# Mutating a minibinder against a Phenylobacterium globin domain

Target, a globin domain-containing protein from Phenylobacterium: MADRGLVVWSLERVGELHGDPTPQVYARLFAASPELEGMFLLDRQGAARGAMLGHVIDTLIDLAGPKAYGANMIYAEMTNHQGLGVPPAQFVTFFDVVRSVFRELLGAEWTAEVDEAWDDTLRDVKSIVAKVEAAQAAA

Starting minibinder: GFDPELAEALLSGEIPLFEPVSFVVYLNDDYFVQFFVHRKSDDEYTVTAFVFEKDGDEEDLIAAYNLQLDKDELRELFKILEKLS

The predicted pose of the binder on its target:
């Protein structure tokens, strides 16, 4: 019953109202987990932060639609996080931060239907991450 | 499959930092490995190997390995993958 198209709508709507949300996303992430900021020391111009957020957004768009390559994008992003020393179990937190920022930025436009669409889409993310965790434990 | 041009782009630093690329190596009819590789500095690379078992039309992720390699080690890995391809 969830309309996952509302995830795509919310991504576009934030862009219309607020432009690039990358600074807000990483400010929220670092406020919650200050130890992560040091992991981006090589990212002096913010390119890696922008690219990683872009990959998260593309993952959400795919999982909200065709489900053609979203798992591959999660595999790619977990590889990036492991290169930074971030455990796979903490990878899901980044998606929760993005949701939290978008909910704040949209305010009253974040309806119950939008909330349900994000819940439903993130359930798929969590399922894929759990499979990766299981595969790493079996190795 | 293994893409030698993409491999050389990674080794030469042509691909931006933290921009992962991937390629697939088929071991046999039942198993394949998908590699994701990114460069995190001039001489540091992260590689994750995701091992899949094929079961009809389904692909099951059964193991994953994470490797931290320097450029010379990555070059040697690519030589092995090229031979398997």
């Amino acid at each position: 019953m969830a309309d996952r198209g509302l995830v795509v709508w919310s991504l576009e709507r934030v862009g219309e109202l607020h432009g690039d949300p990358t600074p807000q996303v990483y400010a929220r992430l670092f406020a919650a987990s200050p130890e992560l900021e040091g992991m981006f020391l090589l990212d002096r111009q913010g390119a890696a932060r922008g690219a990683m957020l872009g990959h998260v957004i593309d993952t959400l768009i795919d999982l909200a639609g065709p489900k053609a390559y979203g798992a591959n994008m999660i595999y790619a992003e977990m590889t990036n996080h492991q290169g930074l020393g971030v455990p796979p179990a903490q990878f899901v937190t980044f998606f929760d931060v993005v949701r939290s920022v978008f909910r704040e930025l949209l305010g009253a436009e974040w309806t119950a239907e939008v909330d349900e669409a994000w819940d439903d889409t993130l359930r798929d993310v969590k399922s894929i991450v759990a499979k990766v965790e299981a595969a790493q434990a079996a190795a | 499959g293994f893409d030698p041009e993409l491999a050389e782009a990674l080794l030469s630093g042509e691909i931006p930092l933290f921009e992962p690329v991937s390629f697939v190596v088929y071991l046999n009819d039942d198993y394949f490995v998908q590699f994701f590789v990114h460069r995190k500095s001039d001489d540091e690379y992260t590689v994750t190997a995701f091992v899949f078992e094929k079961d009809g039309d389904e692909e099951d992720l059964i193991a994953a390995y994470n490797l931290q390699l320097d450029k010379d080690e990555l070059r040697e890995l690519f030589k092995i993958l090229e031979k398997l391809s």

All structures and effects on binding here are computed, not measured, and reflect a prediction model's judgement of the interface.

## Round 1: histidine 38 to tyrosine, aspartate 55 to lysine, asparagine 66 to arginine

On the binder's second strand, His38 touches target Thr79 and hydrogen-bonds to Asn80. Its fourth-strand Asn66 bonds to target Gln82, while third-strand Asp55 has no steady partner.

The modelled interface deteriorates sharply. With no reliable pose, the cause is unclear, and the starting design remains the parent sequence.

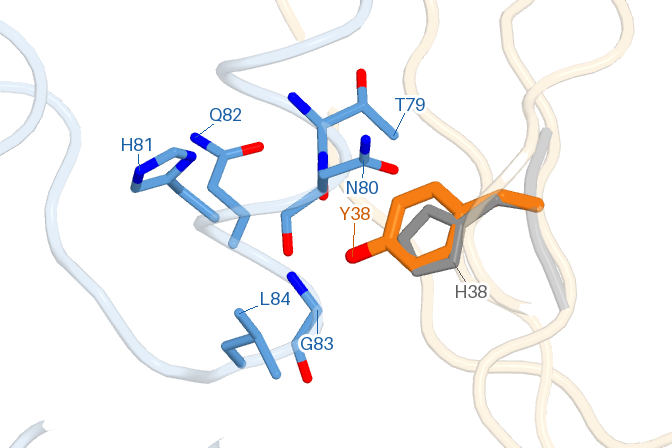
Histidine 38 to tyrosine, overlaid on the parent pose near target Thr79 and Asn80, with old side chains gray, new ones orange and target residues blue. Each close-up shows one of several predicted models, with close polar atoms joined by dashes; the discussion ignores those that don't recur across predictions.

## Round 2: phenylalanine 18 to histidine, threonine 46 to leucine

The binder's loop residue Phe18 rests on target Leu84, and its third-strand Thr46 on target Gly83.

By the model, this variant is far less likely to bind, and it is dropped. It has no dependable placement; polar histidine may suit the leucine poorly.

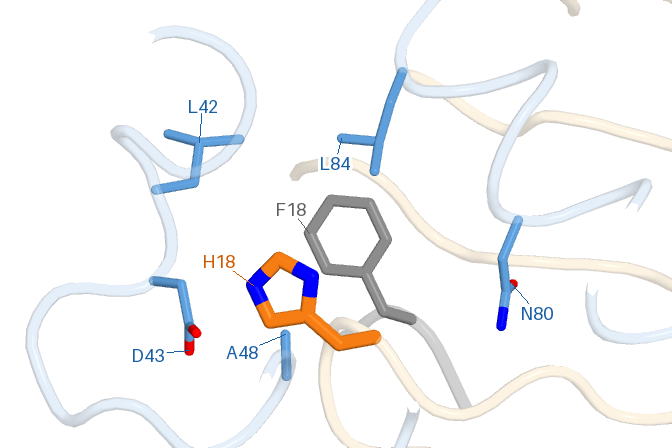
Phenylalanine 18 to histidine, overlaid on the parent pose near target Ala48 and Leu84.

## Round 3: histidine 38 to tyrosine, lysine 40 to histidine

Binder His38 meets target Thr79 and Asn80. Along the same strand, Lys40 hydrogen-bonds to the target's Gly83 backbone.

The modelled interface improves greatly, making this the parent sequence. Tyr38 still touches Thr79 and Asn80 and reaches a backbone hydrogen bond with target Ala76. His40 takes over the bond to Asn80 and lies against Gly83. Together, these polar rings plausibly cover the helix better while satisfying its hydrogen-bonding groups.

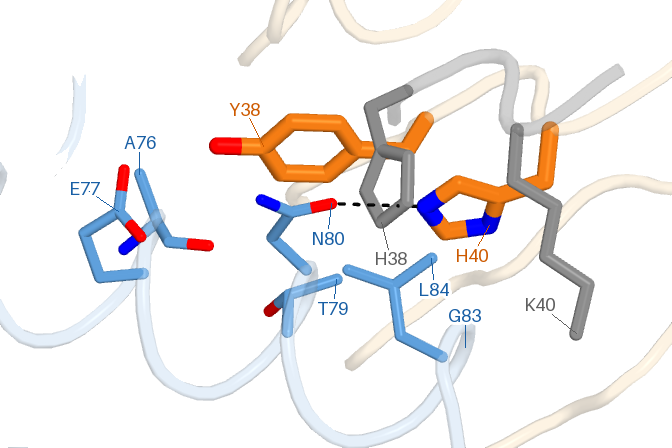
Histidine 38 to tyrosine and lysine 40 to histidine, with target Ala76, Asn80 and Gly83.

## Round 4: glutamine 34 to asparagine, tyrosine 38 to glutamine, threonine 48 to glycine

The binder's second-strand Gln34 grazes target Asn72 and Tyr75. Its Tyr38 bonds to the target's Ala76 backbone, and third-strand Thr48 to target Thr79.

The modelled interface holds about level, so the parent sequence stays. Asn34 bonds to Asn72, Gln38 preserves the Ala76 bond, and Gly48 only brushes Thr79. Gains may offset losses, and the threonine's bond seems dispensable.

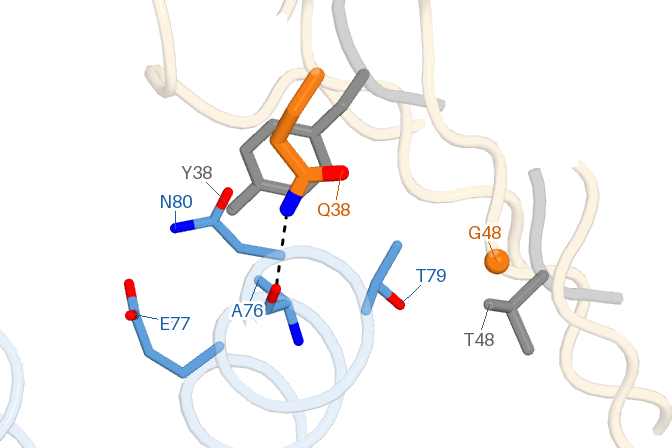
Tyrosine 38 to glutamine and threonine 48 to glycine, with target Ala76, Thr79 and Asn80.

## Round 5: glutamine 34 to glutamate, tyrosine 38 to histidine, tyrosine 65 to phenylalanine

Binder Gln34 skims target Asn72, Tyr38 spans target Ala76 to Asn80, and fourth-strand Tyr65 touches the target's terminal Ala139.

Binding becomes much less likely, by the model, and the mutations are discarded. No credible pose emerges, though shorter histidine may miss the Ala76 bond.

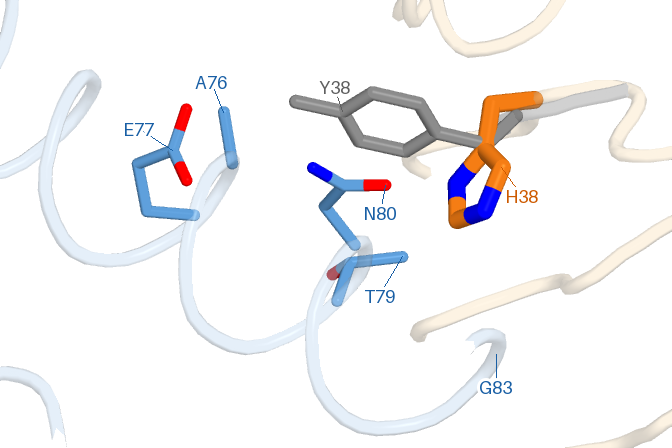
Tyrosine 38 to histidine, overlaid on the parent pose near target Ala76 and Asn80.

## Round 6: phenylalanine 36 to glutamate, tyrosine 38 to phenylalanine

The binder's second-strand Phe36 lies across target Asn72, Tyr75 and Ala76, beside the hydrogen-bonding Tyr38.

A steep deterioration of the modelled interface rules this pair out. The pose is uncertain, but burying a charge and removing a bonding hydroxyl could both be costly.

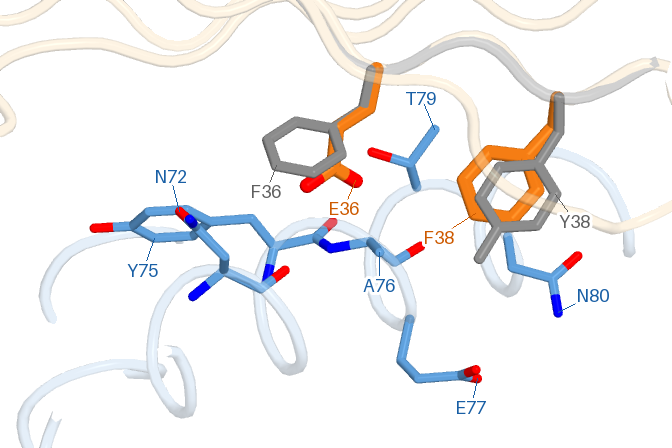
Phenylalanine 36 to glutamate and tyrosine 38 to phenylalanine, overlaid on the parent pose near target Tyr75 and Ala76.

## Round 7: threonine 46 to leucine, threonine 48 to proline, asparagine 66 to arginine

Binder Thr46 touches target Thr79 and Gly83, Thr48 bonds to target Thr79, and Asn66 rests against target Gln82.

The modelled interface improves, and all three mutations enter the parent sequence. Leu46 covers Gly83 and target Asn80, Pro48 sits on Thr79, and Arg66 stretches over Thr79, Gln82 and Gly83. Longer side chains probably fill the space over the glycine.

Elsewhere, binder Glu19 and Gln34 gain bonds to target His55 and Asn72, and Tyr38 switches its bond to target Glu77. Leu46 and Arg66 each appeared in a rejected variant, so context evidently matters.

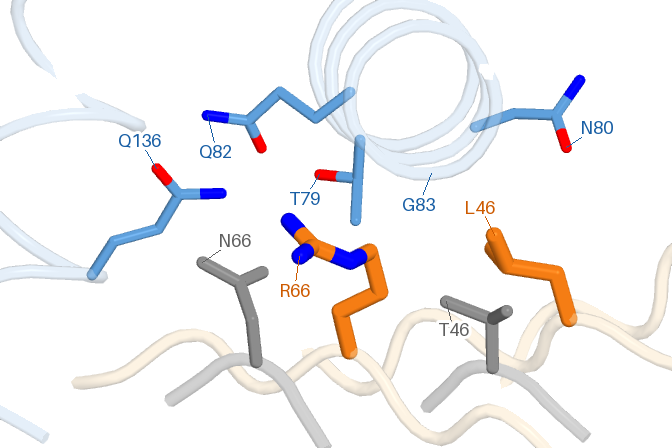
Threonine 46 to leucine and asparagine 66 to arginine, with target Thr79, Gln82 and Gly83.

## Round 8: phenylalanine 18 to threonine, phenylalanine 36 to histidine, tyrosine 38 to tryptophan

Binder Phe18 now touches target Ala48, Phe36 covers target Asn72 and Ala76, and Tyr38 bonds to target Glu77.

The model finds this variant far less likely to bind, and it is set aside. Without a settled pose, lost nonpolar surface and crowding by tryptophan are only guesses.

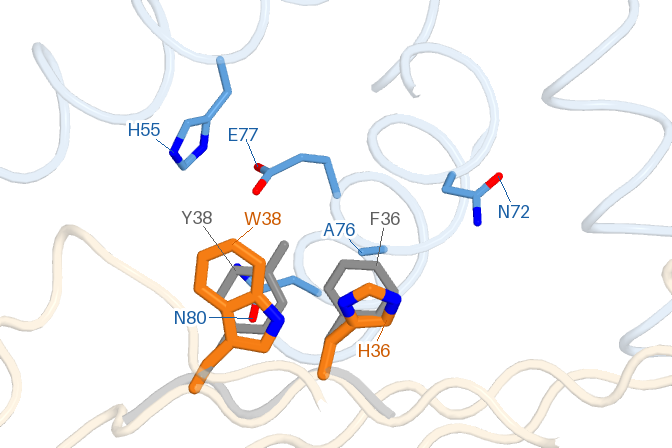
Tyrosine 38 to tryptophan and phenylalanine 36 to histidine, overlaid on the parent pose near target Ala76 and Glu77.

## Round 9: phenylalanine 18 to tyrosine, leucine 46 to phenylalanine, phenylalanine 50 to histidine

Binder Phe18 meets target Ala48, Leu46 covers target Asn80 and Gly83, and third-strand Phe50 lies on target Tyr75 and Ala76.

The modelled interface deteriorates badly, leaving the parent sequence unchanged. Tyr18 adds target Leu84, Phe46 adds target Thr79, and His50 bonds to Thr79 but leaves Ala76. Binder Arg66 loses target Gln82 and Gly83, perhaps displaced by Phe46.

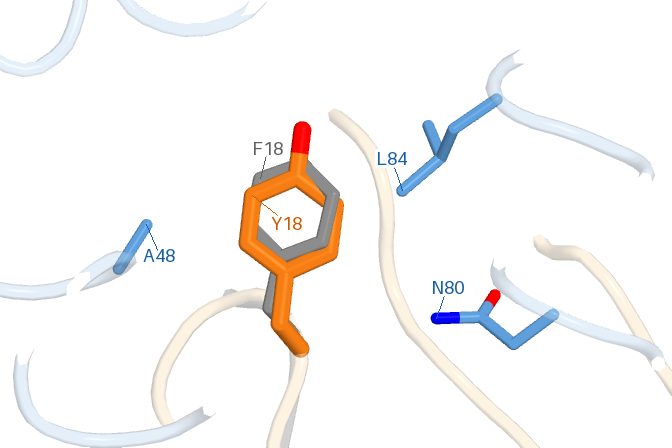
Phenylalanine 18 to tyrosine, with target Ala48, Asn80 and Leu84.

## Round 10: leucine 46 to phenylalanine, alanine 64 to lysine

Binder Leu46 sits over target Gly83. Fourth-strand Ala64 nestles against target Ala135 and Gln136, with a backbone-to-backbone hydrogen bond to Ala135.

This pair is much less likely to bind, by the model, and is not kept. No trustworthy pose results; either larger side chain might hold the surfaces apart.

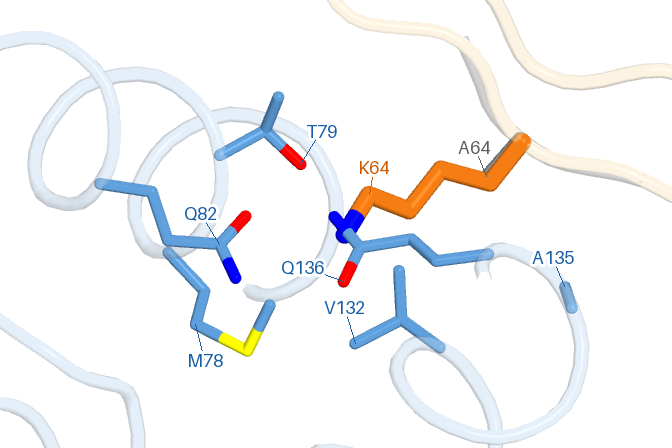
Alanine 64 to lysine, overlaid on the parent pose near target Ala135 and Gln136.

## Round 11: leucine 61 to tryptophan, alanine 64 to tryptophan

On the binder's fourth strand, Leu61 fits among target Tyr75, Val132 and Ala135, near Ala64's backbone bond.

The modelled interface deteriorates severely, and both mutations are dropped. The model cannot place the binder reliably, possibly because the tryptophans overfill a close fit.

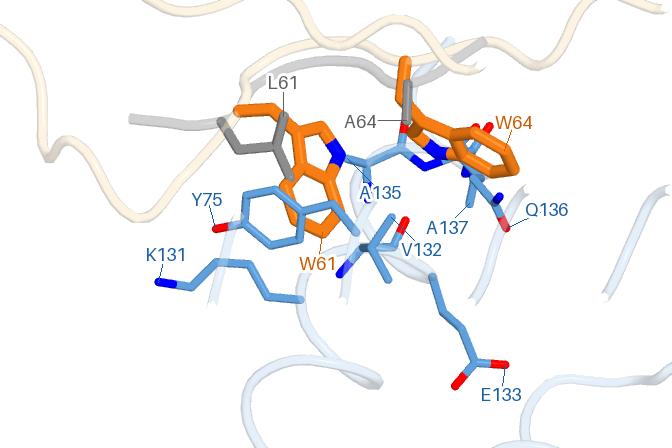
Leucine 61 and alanine 64 to tryptophan, overlaid on the parent pose near target Val132 and Ala135.

## Round 12: phenylalanine 52 to threonine, isoleucine 62 to alanine

The binder's third-strand Phe52 leans on target Tyr75, while fourth-strand Ile62 grazes target Ala135 and Ala138.

By the model, binding is far less likely, so the parent sequence stands. Neither new residue holds a steady target contact, and binder Arg66 slips off target Gly83. Lost aromatic packing on Tyr75 is a plausible cause.

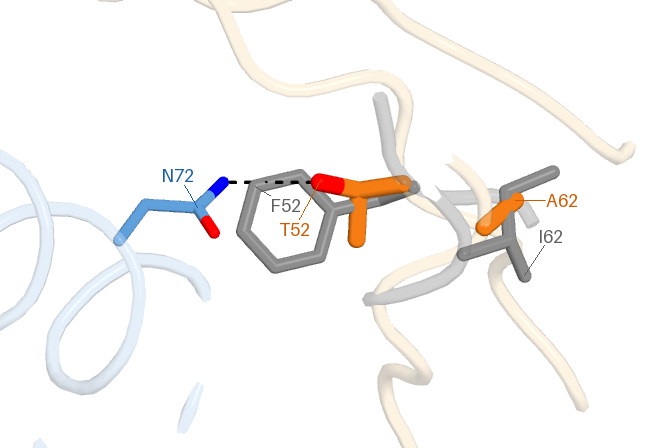
Phenylalanine 52 to threonine and isoleucine 62 to alanine near target Asn72, with the parent binder overlaid on the new pose.

## Round 13: leucine 61 to isoleucine, alanine 63 to leucine, alanine 64 to glutamate

Binder Leu61 and Ala64 flank target Ala135, and Ala63, between them, touches target Ala139.

The variant is rejected after a large deterioration in the modelled interface. Its pose is unresolved, though added bulk or charge may again obstruct this strand's approach.

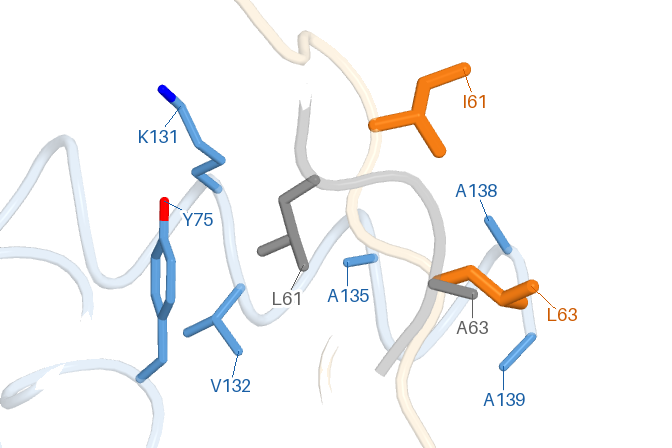
Leucine 61 to isoleucine and alanine 63 to leucine, overlaid on the parent pose near target Val132 and Ala139.

## Round 14: tyrosine 38 to phenylalanine, phenylalanine 50 to tyrosine

Binder Tyr38 bonds to target Glu77, and Phe50 covers target Tyr75 and Ala76.

The modelled interface deteriorates markedly, and neither mutation stays. Phe38 loses Glu77, while Tyr50 bonds to the Tyr75 backbone and target Thr79. These bonds apparently cannot offset the losses, which include binder Gln34's bond to target Asn72.

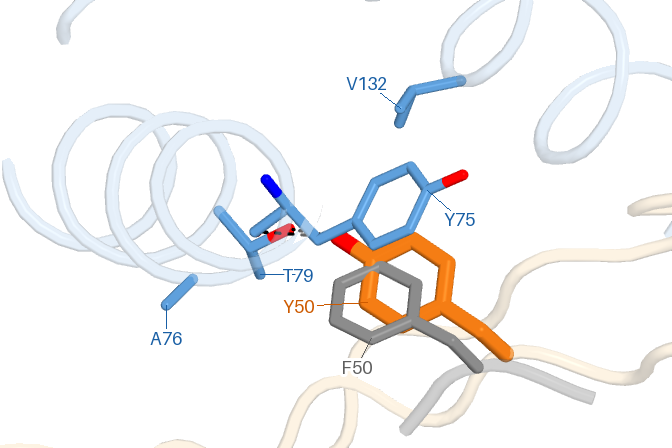
Phenylalanine 50 to tyrosine, with target Tyr75, Thr79 and Val132.

## Round 15: phenylalanine 36 to leucine, histidine 40 to aspartate, proline 48 to leucine

Binder Phe36 covers target Asn72 and Ala76, His40 bonds to target Asn80 beside Leu84, and Pro48 touches target Thr79.

Far less likely to bind by the model, this variant is abandoned. No convincing pose remains to show which mutation is responsible.

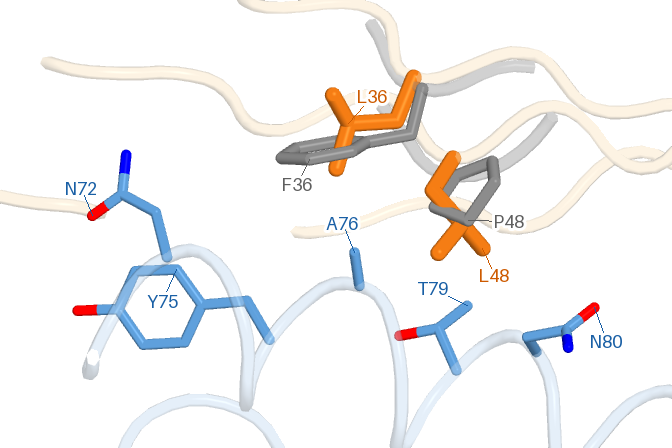
Proline 48 and phenylalanine 36 to leucine, overlaid on the parent pose near target Ala76 and Thr79.

## Round 16: glutamate 19 to aspartate, phenylalanine 52 to aspartate, alanine 63 to serine

The binder's loop residue Glu19 bonds to target His55, Phe52 touches target Tyr75, and Ala63 meets target Ala139.

The modelled interface deteriorates drastically, and the parent sequence is retained. The placement is unreliable, but losing the ring beside Tyr75 may matter, as in round 12.

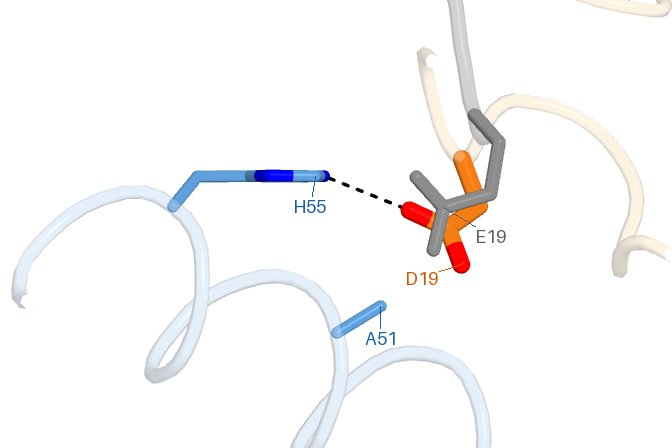
Glutamate 19 to aspartate, with target Ala51 and His55.

## Round 17: leucine 46 to methionine, phenylalanine 50 to isoleucine

Binder Leu46 lies on target Asn80 and Gly83, and Phe50 on target Tyr75 and Ala76.

The variant is less likely to bind, by the model, and is passed over. Met46 keeps leucine's contacts, but Ile50 loses Ala76, and binder Ala64 loses its packing against target Ala135 and Gln136. The smaller isoleucine may let the sheet shift.

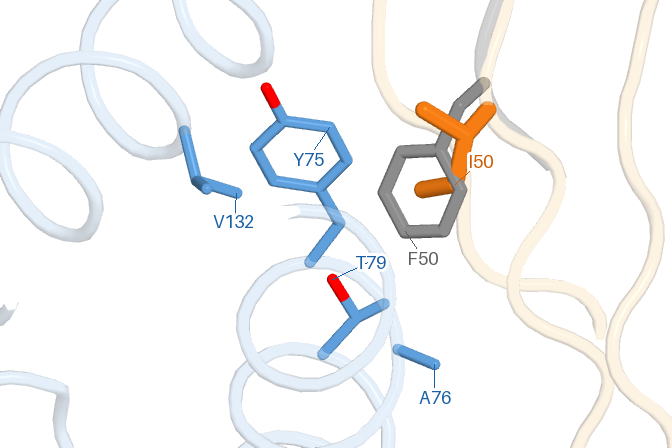
Phenylalanine 50 to isoleucine, with target Tyr75 and Ala76.

## Round 18: phenylalanine 18 to leucine, glutamine 34 to methionine

Binder Phe18 touches target Ala48, and Gln34 hydrogen-bonds to target Asn72.

The modelled interface suffers a large deterioration, so both mutations are discarded. No firm pose is found, though methionine cannot reproduce the amide's bond and leucine offers less surface.

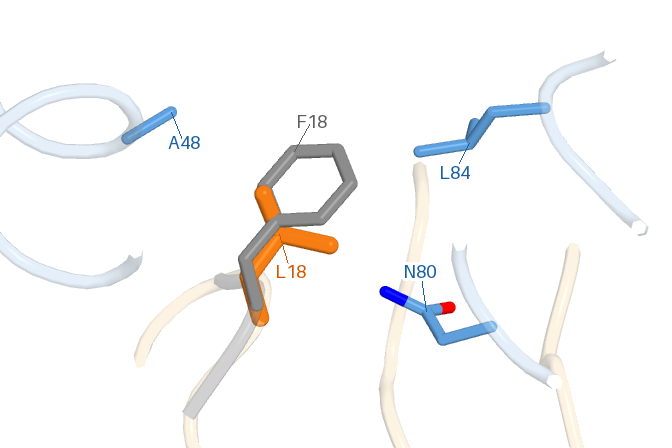
Phenylalanine 18 to leucine, overlaid on the parent pose near target Ala48 and Leu84.

## Round 19: tyrosine 38 to phenylalanine, histidine 40 to leucine, arginine 66 to asparagine

Binder Tyr38 and His40 bond to target Glu77 and Asn80, while Arg66 spans target Thr79, Gln82 and Gly83.

Binding is much less likely, by the model, and the parent sequence stays. Phe38 keeps its packing without the bond, and Leu40 scarcely reaches the target. Asn66 bonds to the Thr79 backbone but leaves Gln82 and Gly83. The lost polar anchors probably contribute.

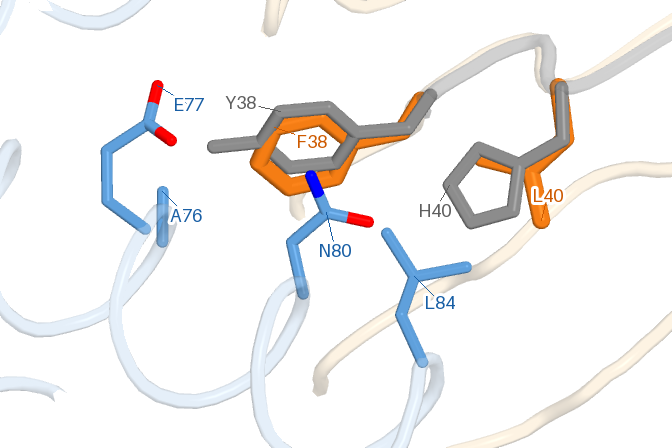
Tyrosine 38 to phenylalanine and histidine 40 to leucine, with target Glu77, Asn80 and Leu84.

## The resulting design and the target's preferences

The best design comes from round 7 and carries Tyr38, His40, Leu46, Pro48 and Arg66. Its modelled interface is confident and greatly improved over the start.

Final sequence: GFDPELAEALLSGEIPLFEPVSFVVYLNDDYFVQFFVYRHSDDEYLVPAFVFEKDGDEEDLIAAYRLQLDKDELRELFKILEKLS

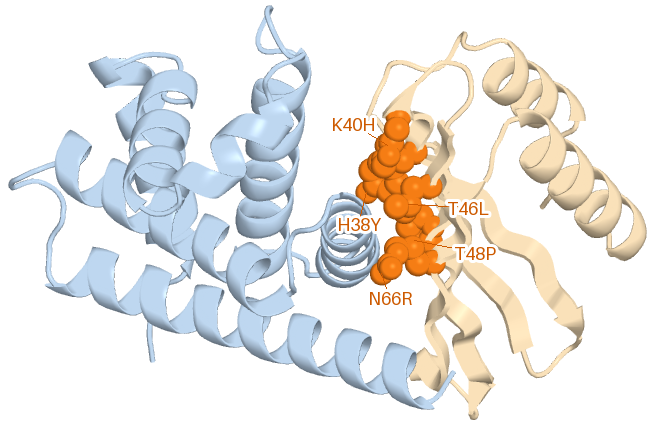
The final complex, target pale blue and binder pale orange, with side chains that differ from the start as orange spheres.

The predictions favor a sheet laid across the target helix from Asn72 to Leu84, although mutations always came in groups, so individual preferences are inferred. Binder positions 38 and 40 suit hydrogen-bonding side chains, here tyrosine and histidine facing target Glu77 and Asn80. Phenylalanines at binder positions 36, 50 and 52 cover the patch around target Tyr75 and Ala76. Binder Leu46 and Arg66 fill the space over target Gly83, with a small residue at 48 against target Thr79.

At the edges, the predictions favor binder Leu61 and a small Ala64 against target Val132 and Ala135, an amide at 34 facing target Asn72, and Phe18 and Glu19 near target Ala48 and His55. They argue against shrinking or charging the phenylalanines, adding bulk at 61 or 64, and putting phenylalanine at 38 or 46.